# Design notes: a two-helix minibinder against an MD-2-related lipid-recognition protein

The target is the MD-2-related lipid-recognition domain-containing protein from Noctuidae.

Target sequence: MEVIPERANVTFVNPQYTTNLTINIRRYSRRSRYYINLMGTTRQMWNNNITVDIEINQYLHNEYRPSFITHHYKFCDLVNKDPFIGGAIRNAGVVCPLPAGYHGIMNITAPTEHFPNVFPFEKGRLDFVVSLTNTNEVICKLYVEVRFKQK

Starting binder sequence: MSSSLEKFLEELKELLEQFLKNMGEFLKEFKELLKEMREKLKNGGNSEEDKEEIRGIIRFYLIIFVMFFEVFYNEAEEIIREFEEEEKKEQ

Predicted starting complex, target first:
Amino acid sequence: MEVIPERANVTFVNPQYTTNLTINIRRYSRRSRYYINLMGTTRQMWNNNITVDIEINQYLHNEYRPSFITHHYKFCDLVNKDPFIGGAIRNAGVVCPLPAGYHGIMNITAPTEHFPNVFPFEKGRLDFVVSLTNTNEVICKLYVEVRFKQK
Amino acid sequence: MSSSLEKFLEELKELLEQFLKNMGEFLKEFKELLKEMREKLKNGGNSEEDKEEIRGIIRFYLIIFVMFFEVFYNEAEEIIREFEEEEKKEQ
């Protein structure tokens, strides 16, 4: 199983908490895999004062259909305990607590070691909402469109 | 009877059969995963890191389990909508 990012975008930024937030998808050669790069400046330390909400929306009948559930993580729980999305960013060098300042999280790839062979859909979009845990004030929103390809 | 009704029931039957096949294969893989993880714990992999990894992988499989139902629901809704459109044209 391979997870192929196809499009990624930052859709909302609150500049009181983050600045210059950018995401791109990069291929370093014609034969290389695709990587996700996420760059930005955080104005405060991130620990479990930050919540990440994730929806996995399936592409069906020419649109992304809503998910039945939203996956809620406090930031450190995501980074330290989740083997998939957390594993991807941890493998790219994200630590918790994440200090305030500039962060370049480069060459993110999905770990697929434990993926089942039978997977329910081929194309989806991961929607991320990052917020303050105590106030629910949204810090940023981004999405990643992905395709799941059987090797 | 209505040809659109026969088409609707046939499409739902085919969808259900494919869903049962795919879910069955997935659940077989999930069962094998649980067996593998039980063996890992018996062989001394019982640290807090090992327990967290096991919990995370199981949670991921539960998420995939829900996704199978999401696909089925969305495909069934499409079939229902097509039937309703065809029935209106016939009536």
């Amino acid at each position: 199983m391979e997870v192929i990012p196809e499009r990624a975008n930052v859709t909302f930024v609150n500049p009181q908490y983050t600045t210059n937030l950018t995401i791109n998808i990069r291929r370093y050669s014609r034969r290389s895999r695709y990587y996700i790069n996420l760059m930005g400046t955080t104005r405060q330390m991130w620990n479990n004062n930050i919540t990440v909400d994730i929806e996995i929306n399936q592409y069906l009948h020419n649109e992304y259909r809503p998910s039945f559930i939203t996956h809620h993580y406090k930031f450190c729980d995501l980074v330290n305990k989740d083997p998939f999305i957390g594993g991807a960013i941890r493998n790219a060098g994200v630590v918790c607590p994440l200090p305030a300042g500039y962060h370049g999280i480069m060459n993110i790839t999905a770990p697929t070691e434990h993926f089942p062979n039978v997977f329910p859909f081929e194309k989806g979009r991961l929607d991320f909402v990052v917020s303050l845990t105590n106030t629910n004030e949204v810090i940023c929103k981004l999405y990643v469109e992905v395709r799941f390809k059987q090797k | 009877m209505s040809s659109s009704l026969e088409k609707f029931l046939e499409e739902l039957k085919e969808l259900l059969e494919q869903f049962l096949k795919n879910m069955g294969e997935f659940l077989k893989e999930f069962k094998e995963l649980l067996k593998e993880m039980r063996e890992k714990l018996k062989n001394g992999g019982n640290s807090e890191e090992d327990k967290e990894e096991i919990r995370g992988i199981i949670r991921f499989y539960l998420i995939i389990f829900v996704m199978f139902f999401e696909v089925f629901y969305n495909e069934a809704e499409e079939i229902i909508r097509e039937f309703e459109e065809e029935e209106k044209k016939e009536q």

Every structure and every verdict on binding given here was computed, not measured in an experiment.

1. The first variant carried three mutations in the binder's helix 2: Ile63 to Met, Phe69 to Leu and Glu78 to Gly. In the parent sequence (the best design so far, here the starting one), Ile63 lay against the target's His71, Phe69 only grazed Phe68, and Glu78 covered His61 and formed a salt bridge with Arg65. The predicted effect was neutral, so the parent sequence was kept. Met63 turned to the target's Ile56 and Ile69, while Leu69 and Gly78 had no lasting contact. The new hydrophobic contacts may have offset the lost salt bridge.

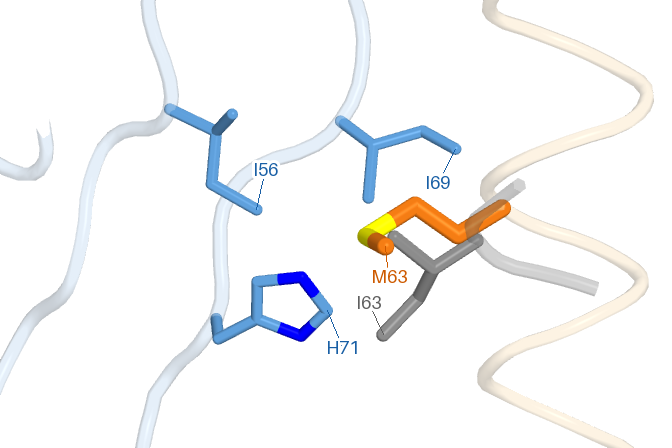
Close-up of Ile63 to Met, with the old side chain in gray, the new one in orange and the target's Ile56, Ile69 and His71 in blue. Only one of the repeated predictions is pictured each time, with dashes for its possible hydrogen bonds; the description keeps to bonds found in a majority of the models.

2. Next came Glu25 to Gln in helix 1 and Phe69 to Tyr in helix 2. Glu25 had rested on the target's Val118, and Phe69 had brushed Phe68. The variant scored level with the parent sequence, which stayed in place. Gln25 touched Val118 only lightly, whereas Tyr69 now sat firmly on Phe68. Binder residues Val66 and Glu70 each lost a contact nearby, so the gain at Tyr69 was probably cancelled out.

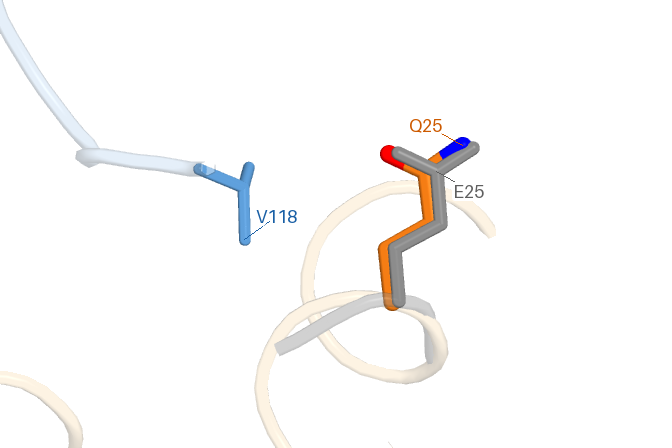
Close-up of Glu25 to Gln beside the target's Val118.

3. This variant combined Glu52 to Tyr and Met67 to Ile, both in helix 2. Glu52 had covered the target's Lys81. Met67 had reached Ile56, Pro120 and Phe121, and its backbone had hydrogen-bonded to Gln58. The mutations were expected neither to help nor to hurt, and the parent sequence was retained. Tyr52 still covered Lys81, and Ile67 kept its hydrophobic neighbors and touched Gln58, though without the hydrogen bond. Similar hydrophobic character at position 67 probably explains the small change.

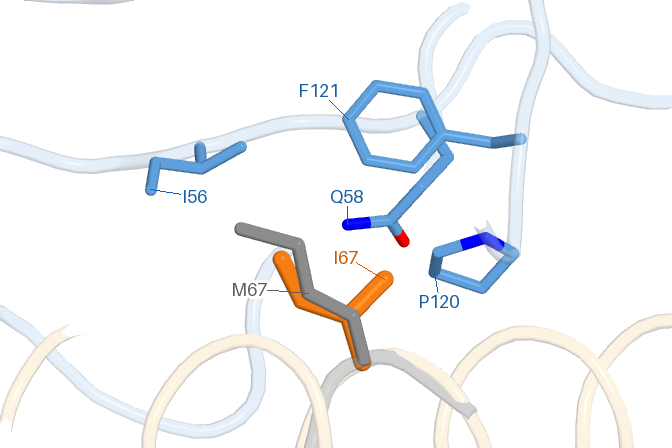
Close-up of Met67 to Ile with the target's Ile56, Gln58, Pro120 and Phe121.

4. Two aromatic residues of helix 2 were changed: Phe68 to Tyr and Tyr73 to Leu. The binder's Phe68 had contacted the target's Val118, Phe119 and Pro120, while Tyr73 had leaned on the target's own Phe68. No real change in stability was predicted, and neither mutation was carried forward. Tyr68 kept Pro120 and hydrogen-bonded to the backbone of Val118, and Leu73 still covered the target's Phe68. The polar contact gained by Tyr68 may have balanced the packing it lost.

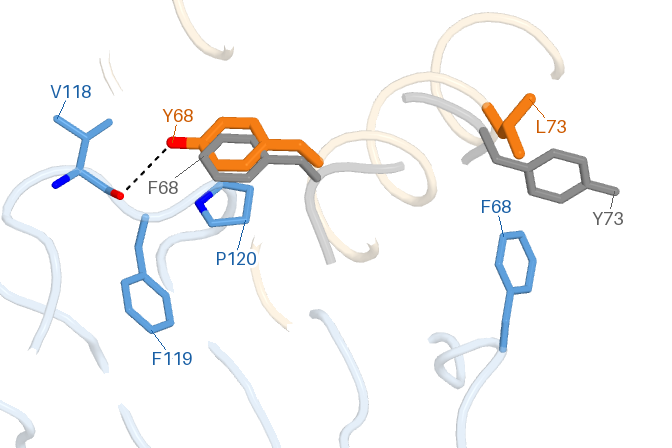
Close-up of Phe68 to Tyr and Tyr73 to Leu with the target's Phe68, Val118, Phe119 and Pro120.

5. Three mutations fell in helix 2: Glu53 to Tyr, Phe65 to Ile and Val66 to Leu. Glu53 had barely met the target's His114, Phe65 had no lasting contact, and Val66 had covered Phe68 and Ile69. This variant was predicted to stabilize the complex relative to the parent sequence, and all three mutations were carried forward. Tyr53 packed against Pro83 and His114 and hydrogen-bonded to His114. Leu66 kept only Ile69, and Ile65 still made no lasting contact. From helix 1, Leu33, Glu36 and Met37 now reached His114 as well. The aromatic, polar Tyr53 probably contributed, although the three mutations were not separated.

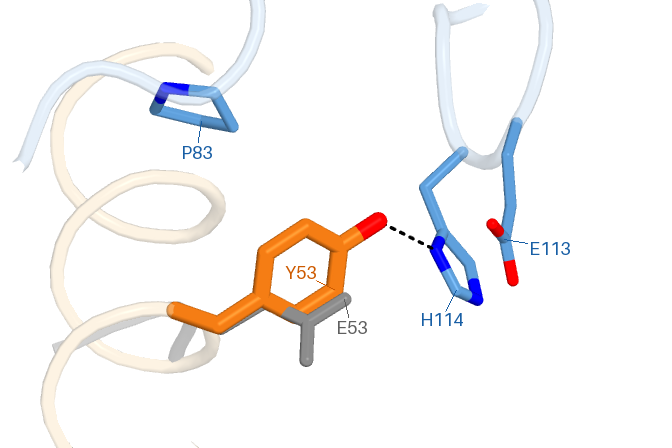
Close-up of Glu53 to Tyr with the target's Pro83, Glu113 and His114.

6. On that new parent sequence, Ile64 to Val and Glu78 to Asp were introduced in helix 2. Ile64 had contacted the target's Pro116 and Phe119. Glu78 had touched Leu60 and His61, with a hydrogen bond to His61 and a salt bridge to Arg65. The variant scored above its parent in the predictions, and both mutations were kept. Val64 retained only Phe119, while Asp78 preserved the hydrogen bond and the salt bridge but left Leu60. Since contacts were lost rather than gained, they do not explain the improvement.

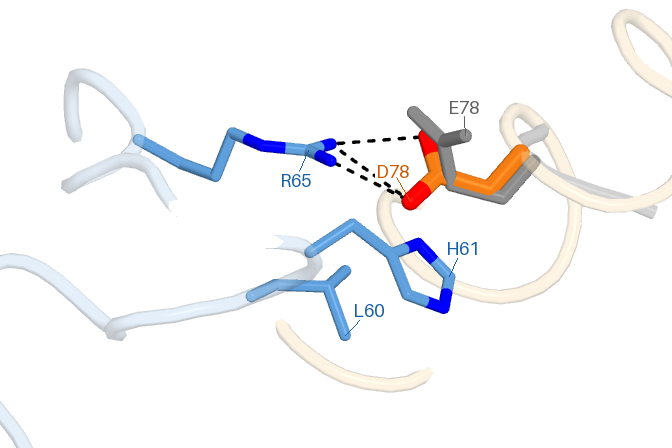
Close-up of Glu78 to Asp with the target's Leu60, His61 and Arg65.

7. The mutations here were Glu17 to Lys in helix 1, and Met67 to Leu and Glu75 to Lys in helix 2. Glu17 had no lasting contact. Met67 had covered the target's Ile56, Phe119 and Phe121, and Glu75 had touched Leu60 and hydrogen-bonded to Gln58. The predicted effect was again neutral, leaving the parent sequence unchanged. Leu67 held on to Ile56 and Phe119, and Lys75 to Leu60, but the bond to Gln58 was gone. Leu is about as hydrophobic as Met, which may be why little changed.

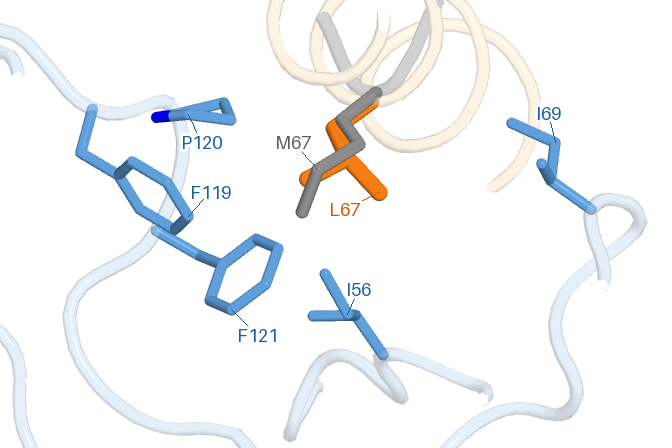
Close-up of Met67 to Leu with the target's Ile56, Ile69, Phe119, Pro120 and Phe121.

8. Glu29 to Phe in helix 1 was combined with Val64 to Tyr and Val71 to Met in helix 2. Glu29 had rested on the target's Pro116 and Asn117 and hydrogen-bonded to the backbone of Asn117 and Val118. Val64 had covered Phe119, and Val71 had covered Gln58, Pro120 and Phe121. The variant was predicted to destabilize the complex strongly and was dropped. Yet Tyr64 gained several contacts between Pro116 and Pro120, and Met71 added Leu60. Phe29 met only Phe115 and Pro116. Loss of the acidic group at position 29 is one possible cause, but the mutations cannot be told apart.

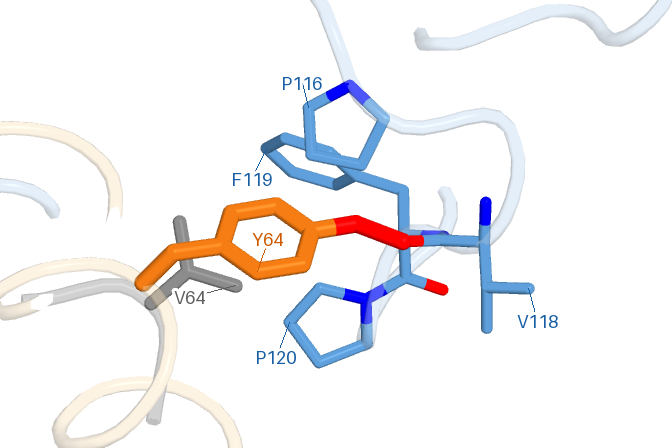
Close-up of Val64 to Tyr with the target's Pro116, Val118, Phe119 and Pro120.

9. Phe26 to Trp and Glu29 to Leu in helix 1 were joined by Val71 to Ile in helix 2. Phe26 had packed against the target's Pro116 and Val118; Glu29 and Val71 had the contacts described in paragraph 8. A large negative effect was predicted, and the parent sequence stood. The model could not place this variant reliably, so its new contacts cannot be read. Leu29 also lacks an acidic group, which may have mattered, but the larger Trp26 is an equally open suspect.

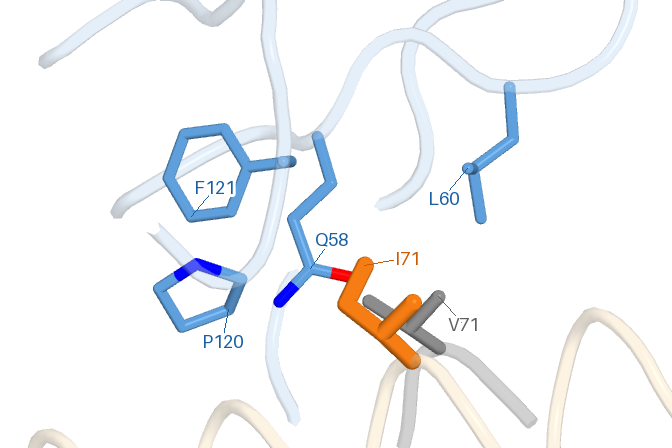
Close-up of Val71 to Ile with the target's Gln58, Leu60, Pro120 and Phe121.

10. Glu29 to Gly in helix 1 was tried with Phe60 to Val and Glu82 to Lys in helix 2. Glu29 had bonded to the backbone of the target's Asn117 and Val118, Phe60 had covered Phe84, Phe115 and Pro116, and Glu82 had merely skimmed His61. Together the mutations were expected to hurt binding, and none was adopted. Gly29 and Lys82 made no lasting contact, and Val60 kept only Phe84. The smaller side chain at position 60 probably left part of the hydrophobic surface uncovered, though losing Glu29 may have counted too.

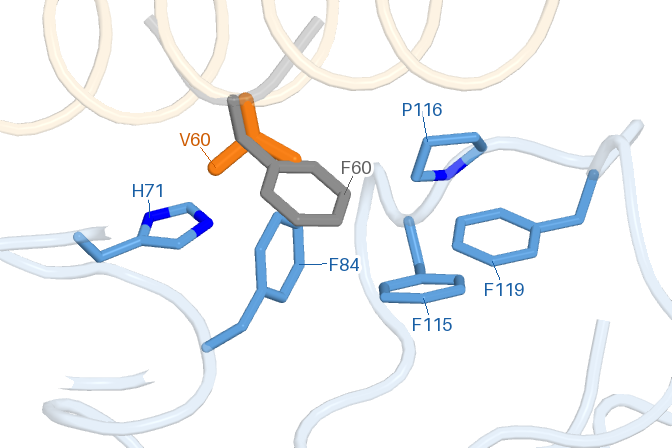
Close-up of Phe60 to Val with the target's His71, Phe84, Phe115, Pro116 and Phe119.

11. Both mutations were in helix 1: Glu29 to His and Glu36 to Lys. Glu29 had the same contacts with the target's Pro116, Asn117 and Val118 as before, and Glu36 had hydrogen-bonded to His114. The variant scored below the parent sequence in the predictions and was set aside. His29 touched only Asn117, and Lys36 had no lasting contact. Each mutation removed an acidic side chain that had been hydrogen-bonded to the target, a likely reason for the decline.

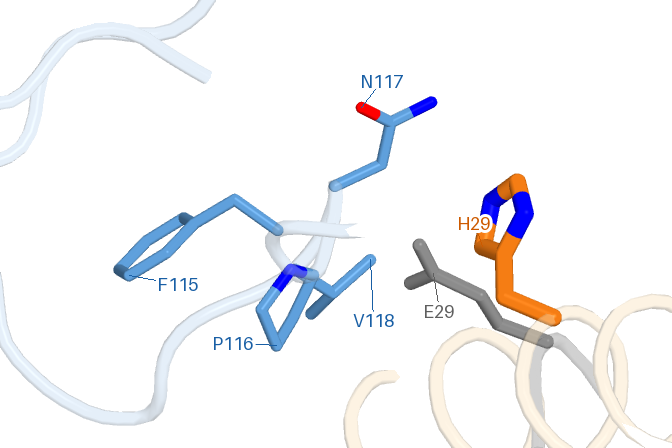
Close-up of Glu29 to His with the target's Phe115, Pro116, Asn117 and Val118.

12. Helix 2 received Tyr53 to Val, Val64 to Glu and Val71 to Ser. Tyr53 had packed on the target's Pro83 and His114 and hydrogen-bonded to His114, Val64 had covered Phe119, and Val71 had covered Gln58, Pro120 and Phe121. The complex was predicted to be heavily destabilized, so the parent sequence remained. No trustworthy placement emerged, and the new contacts are unknown. A charged Glu64 facing hydrophobic Phe119 is a plausible problem, but the other two mutations may share the blame.

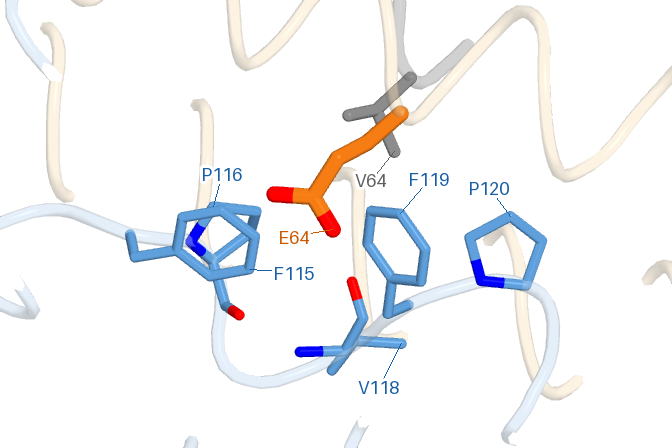
Close-up of Val64 to Glu, laid onto the earlier design's pose, with the target's Phe115, Pro116, Val118, Phe119 and Pro120.

13. Two conservative mutations in helix 2 followed: Tyr61 to Phe and Ile63 to Val. Tyr61 had rested on the target's Pro116 and hydrogen-bonded to the backbone of His114, and Ile63 had covered His71. Predicted binding was essentially unchanged, and the parent sequence was kept. Phe61 still covered Pro116 without the hydrogen bond, and Val63 stayed on His71. The retained aromatic ring probably preserved most of what position 61 contributed.

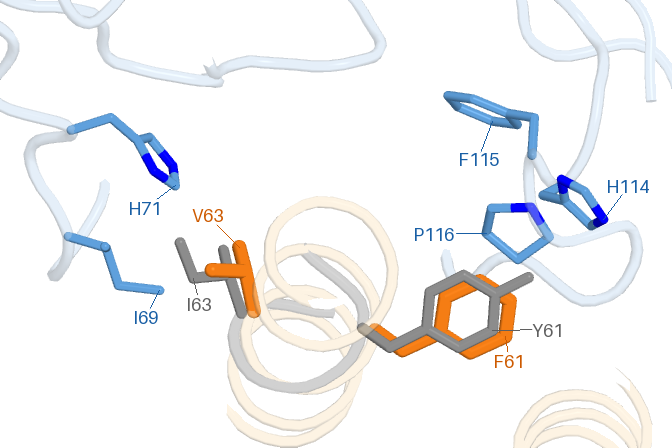
Close-up of Tyr61 to Phe and Ile63 to Val with the target's Ile69, His71, His114, Phe115 and Pro116.

14. Leu9 to Ile in helix 1 was paired with Tyr61 to Trp in helix 2. Leu9 had no lasting contact, while Tyr61 had the Pro116 and His114 contacts just described. The variant scored on a par with the parent sequence and did not replace it. Ile9 remained clear of the target. Trp61 kept both the packing on Pro116 and the hydrogen bond to the backbone of His114, consistent with another aromatic, polar side chain being tolerated there.

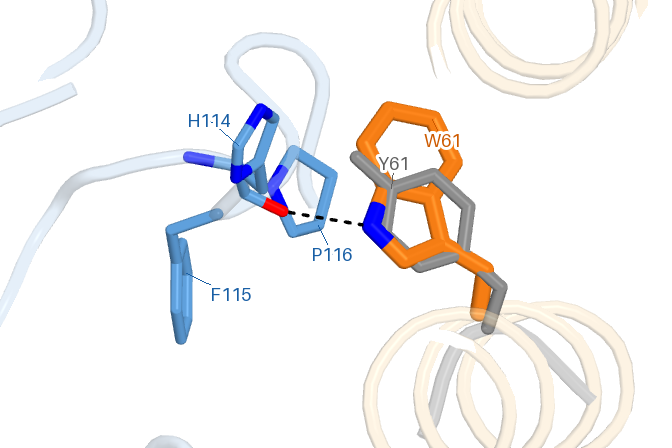
Close-up of Tyr61 to Trp with the target's His114, Phe115 and Pro116.

15. Glu25 to Leu in helix 1 was combined with Val71 to Thr in helix 2. Glu25 had lain on the target's Val118, and Val71 on Gln58, Pro120 and Phe121. A neutral effect was predicted, and the parent sequence was retained. Leu25 stayed on Val118. Thr71 gave up Pro120 and Phe121 but touched Leu60 and hydrogen-bonded to Gln58, so a polar contact may have made up for lost packing.

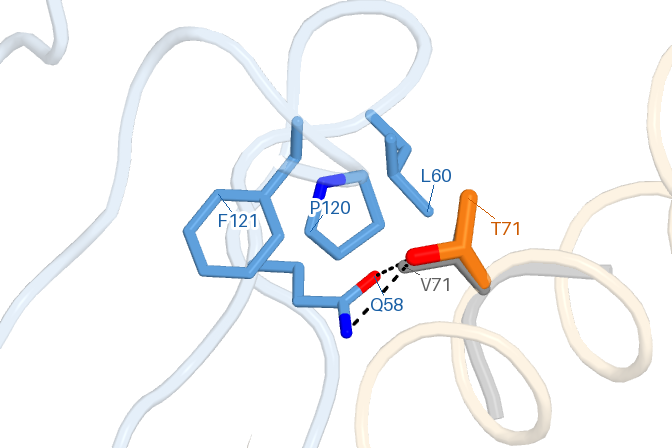
Close-up of Val71 to Thr, made together with Glu25 to Leu, with the target's Gln58, Leu60, Pro120 and Phe121.

16. Val71 to Thr appeared again, now with Glu29 to Asp in helix 1. Val71 had covered the target's Gln58, Pro120 and Phe121, and Glu29 had hydrogen-bonded to the backbone of Asn117 and Val118. The pair was expected to make little difference, and the parent sequence was not replaced. Asp29 only skimmed Asn117 and Val118, while Thr71 again bonded to Gln58 and touched Leu60. Asp is shorter than Glu but keeps its negative charge, which may be why the change was tolerated.

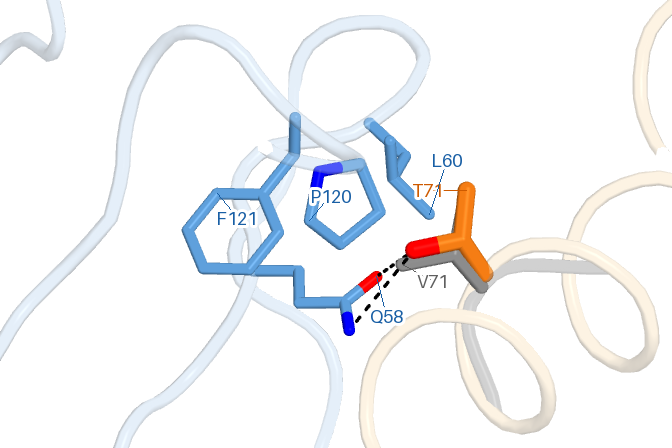
Close-up of Val71 to Thr, made together with Glu29 to Asp, with the target's Gln58, Leu60, Pro120 and Phe121.

The best-scoring design overall was the variant from paragraph 6. It differed from the start by Glu53 to Tyr, Ile64 to Val, Phe65 to Ile, Val66 to Leu and Glu78 to Asp, and was predicted to bind better than the starting design.

Final binder sequence: MSSSLEKFLEELKELLEQFLKNMGEFLKEFKELLKEMREKLKNGGNSEEDKEYIRGIIRFYLIVILMFFEVFYNEAEDIIREFEEEEKKEQ

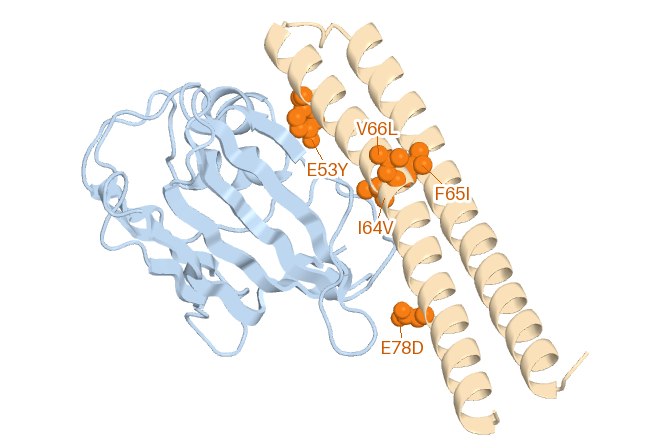
The whole final complex, with the target in pale blue, the binder in pale orange and the side chains that differ from the start as orange spheres.

**What this target wants from a binder**

The predictions favored a hydrophobic strip along helix 2, edged by polar contacts. Position 53 favored Tyr, facing the target's Pro83 and His114. Position 60 favored a large aromatic residue over Phe84, Phe115 and Pro116, though its one replacement, Val, came with other mutations. Position 61 accepted Tyr, Phe or Trp against Pro116, and position 67 accepted Met, Ile or Leu near Ile56. At position 64, small hydrophobic Val suited Phe119; Tyr and Glu appeared only in variants predicted to be much worse.

In helix 1, an acidic residue at position 29 looked safest near Asn117 and Val118: Phe, Leu, Gly and His all appeared in losing combinations, while Asp was tolerated. Glu36 was best left acidic near His114, on similarly shared evidence. Position 71 tolerated Thr beside Gln58, whereas Met, Ile and Ser came only in poor combinations. Asp78 could pair with Arg65, yet losing that salt bridge in the starting design was predicted to cost little. The predictions advise against placing charge over Phe119, shrinking Phe60 or removing the acid at position 29.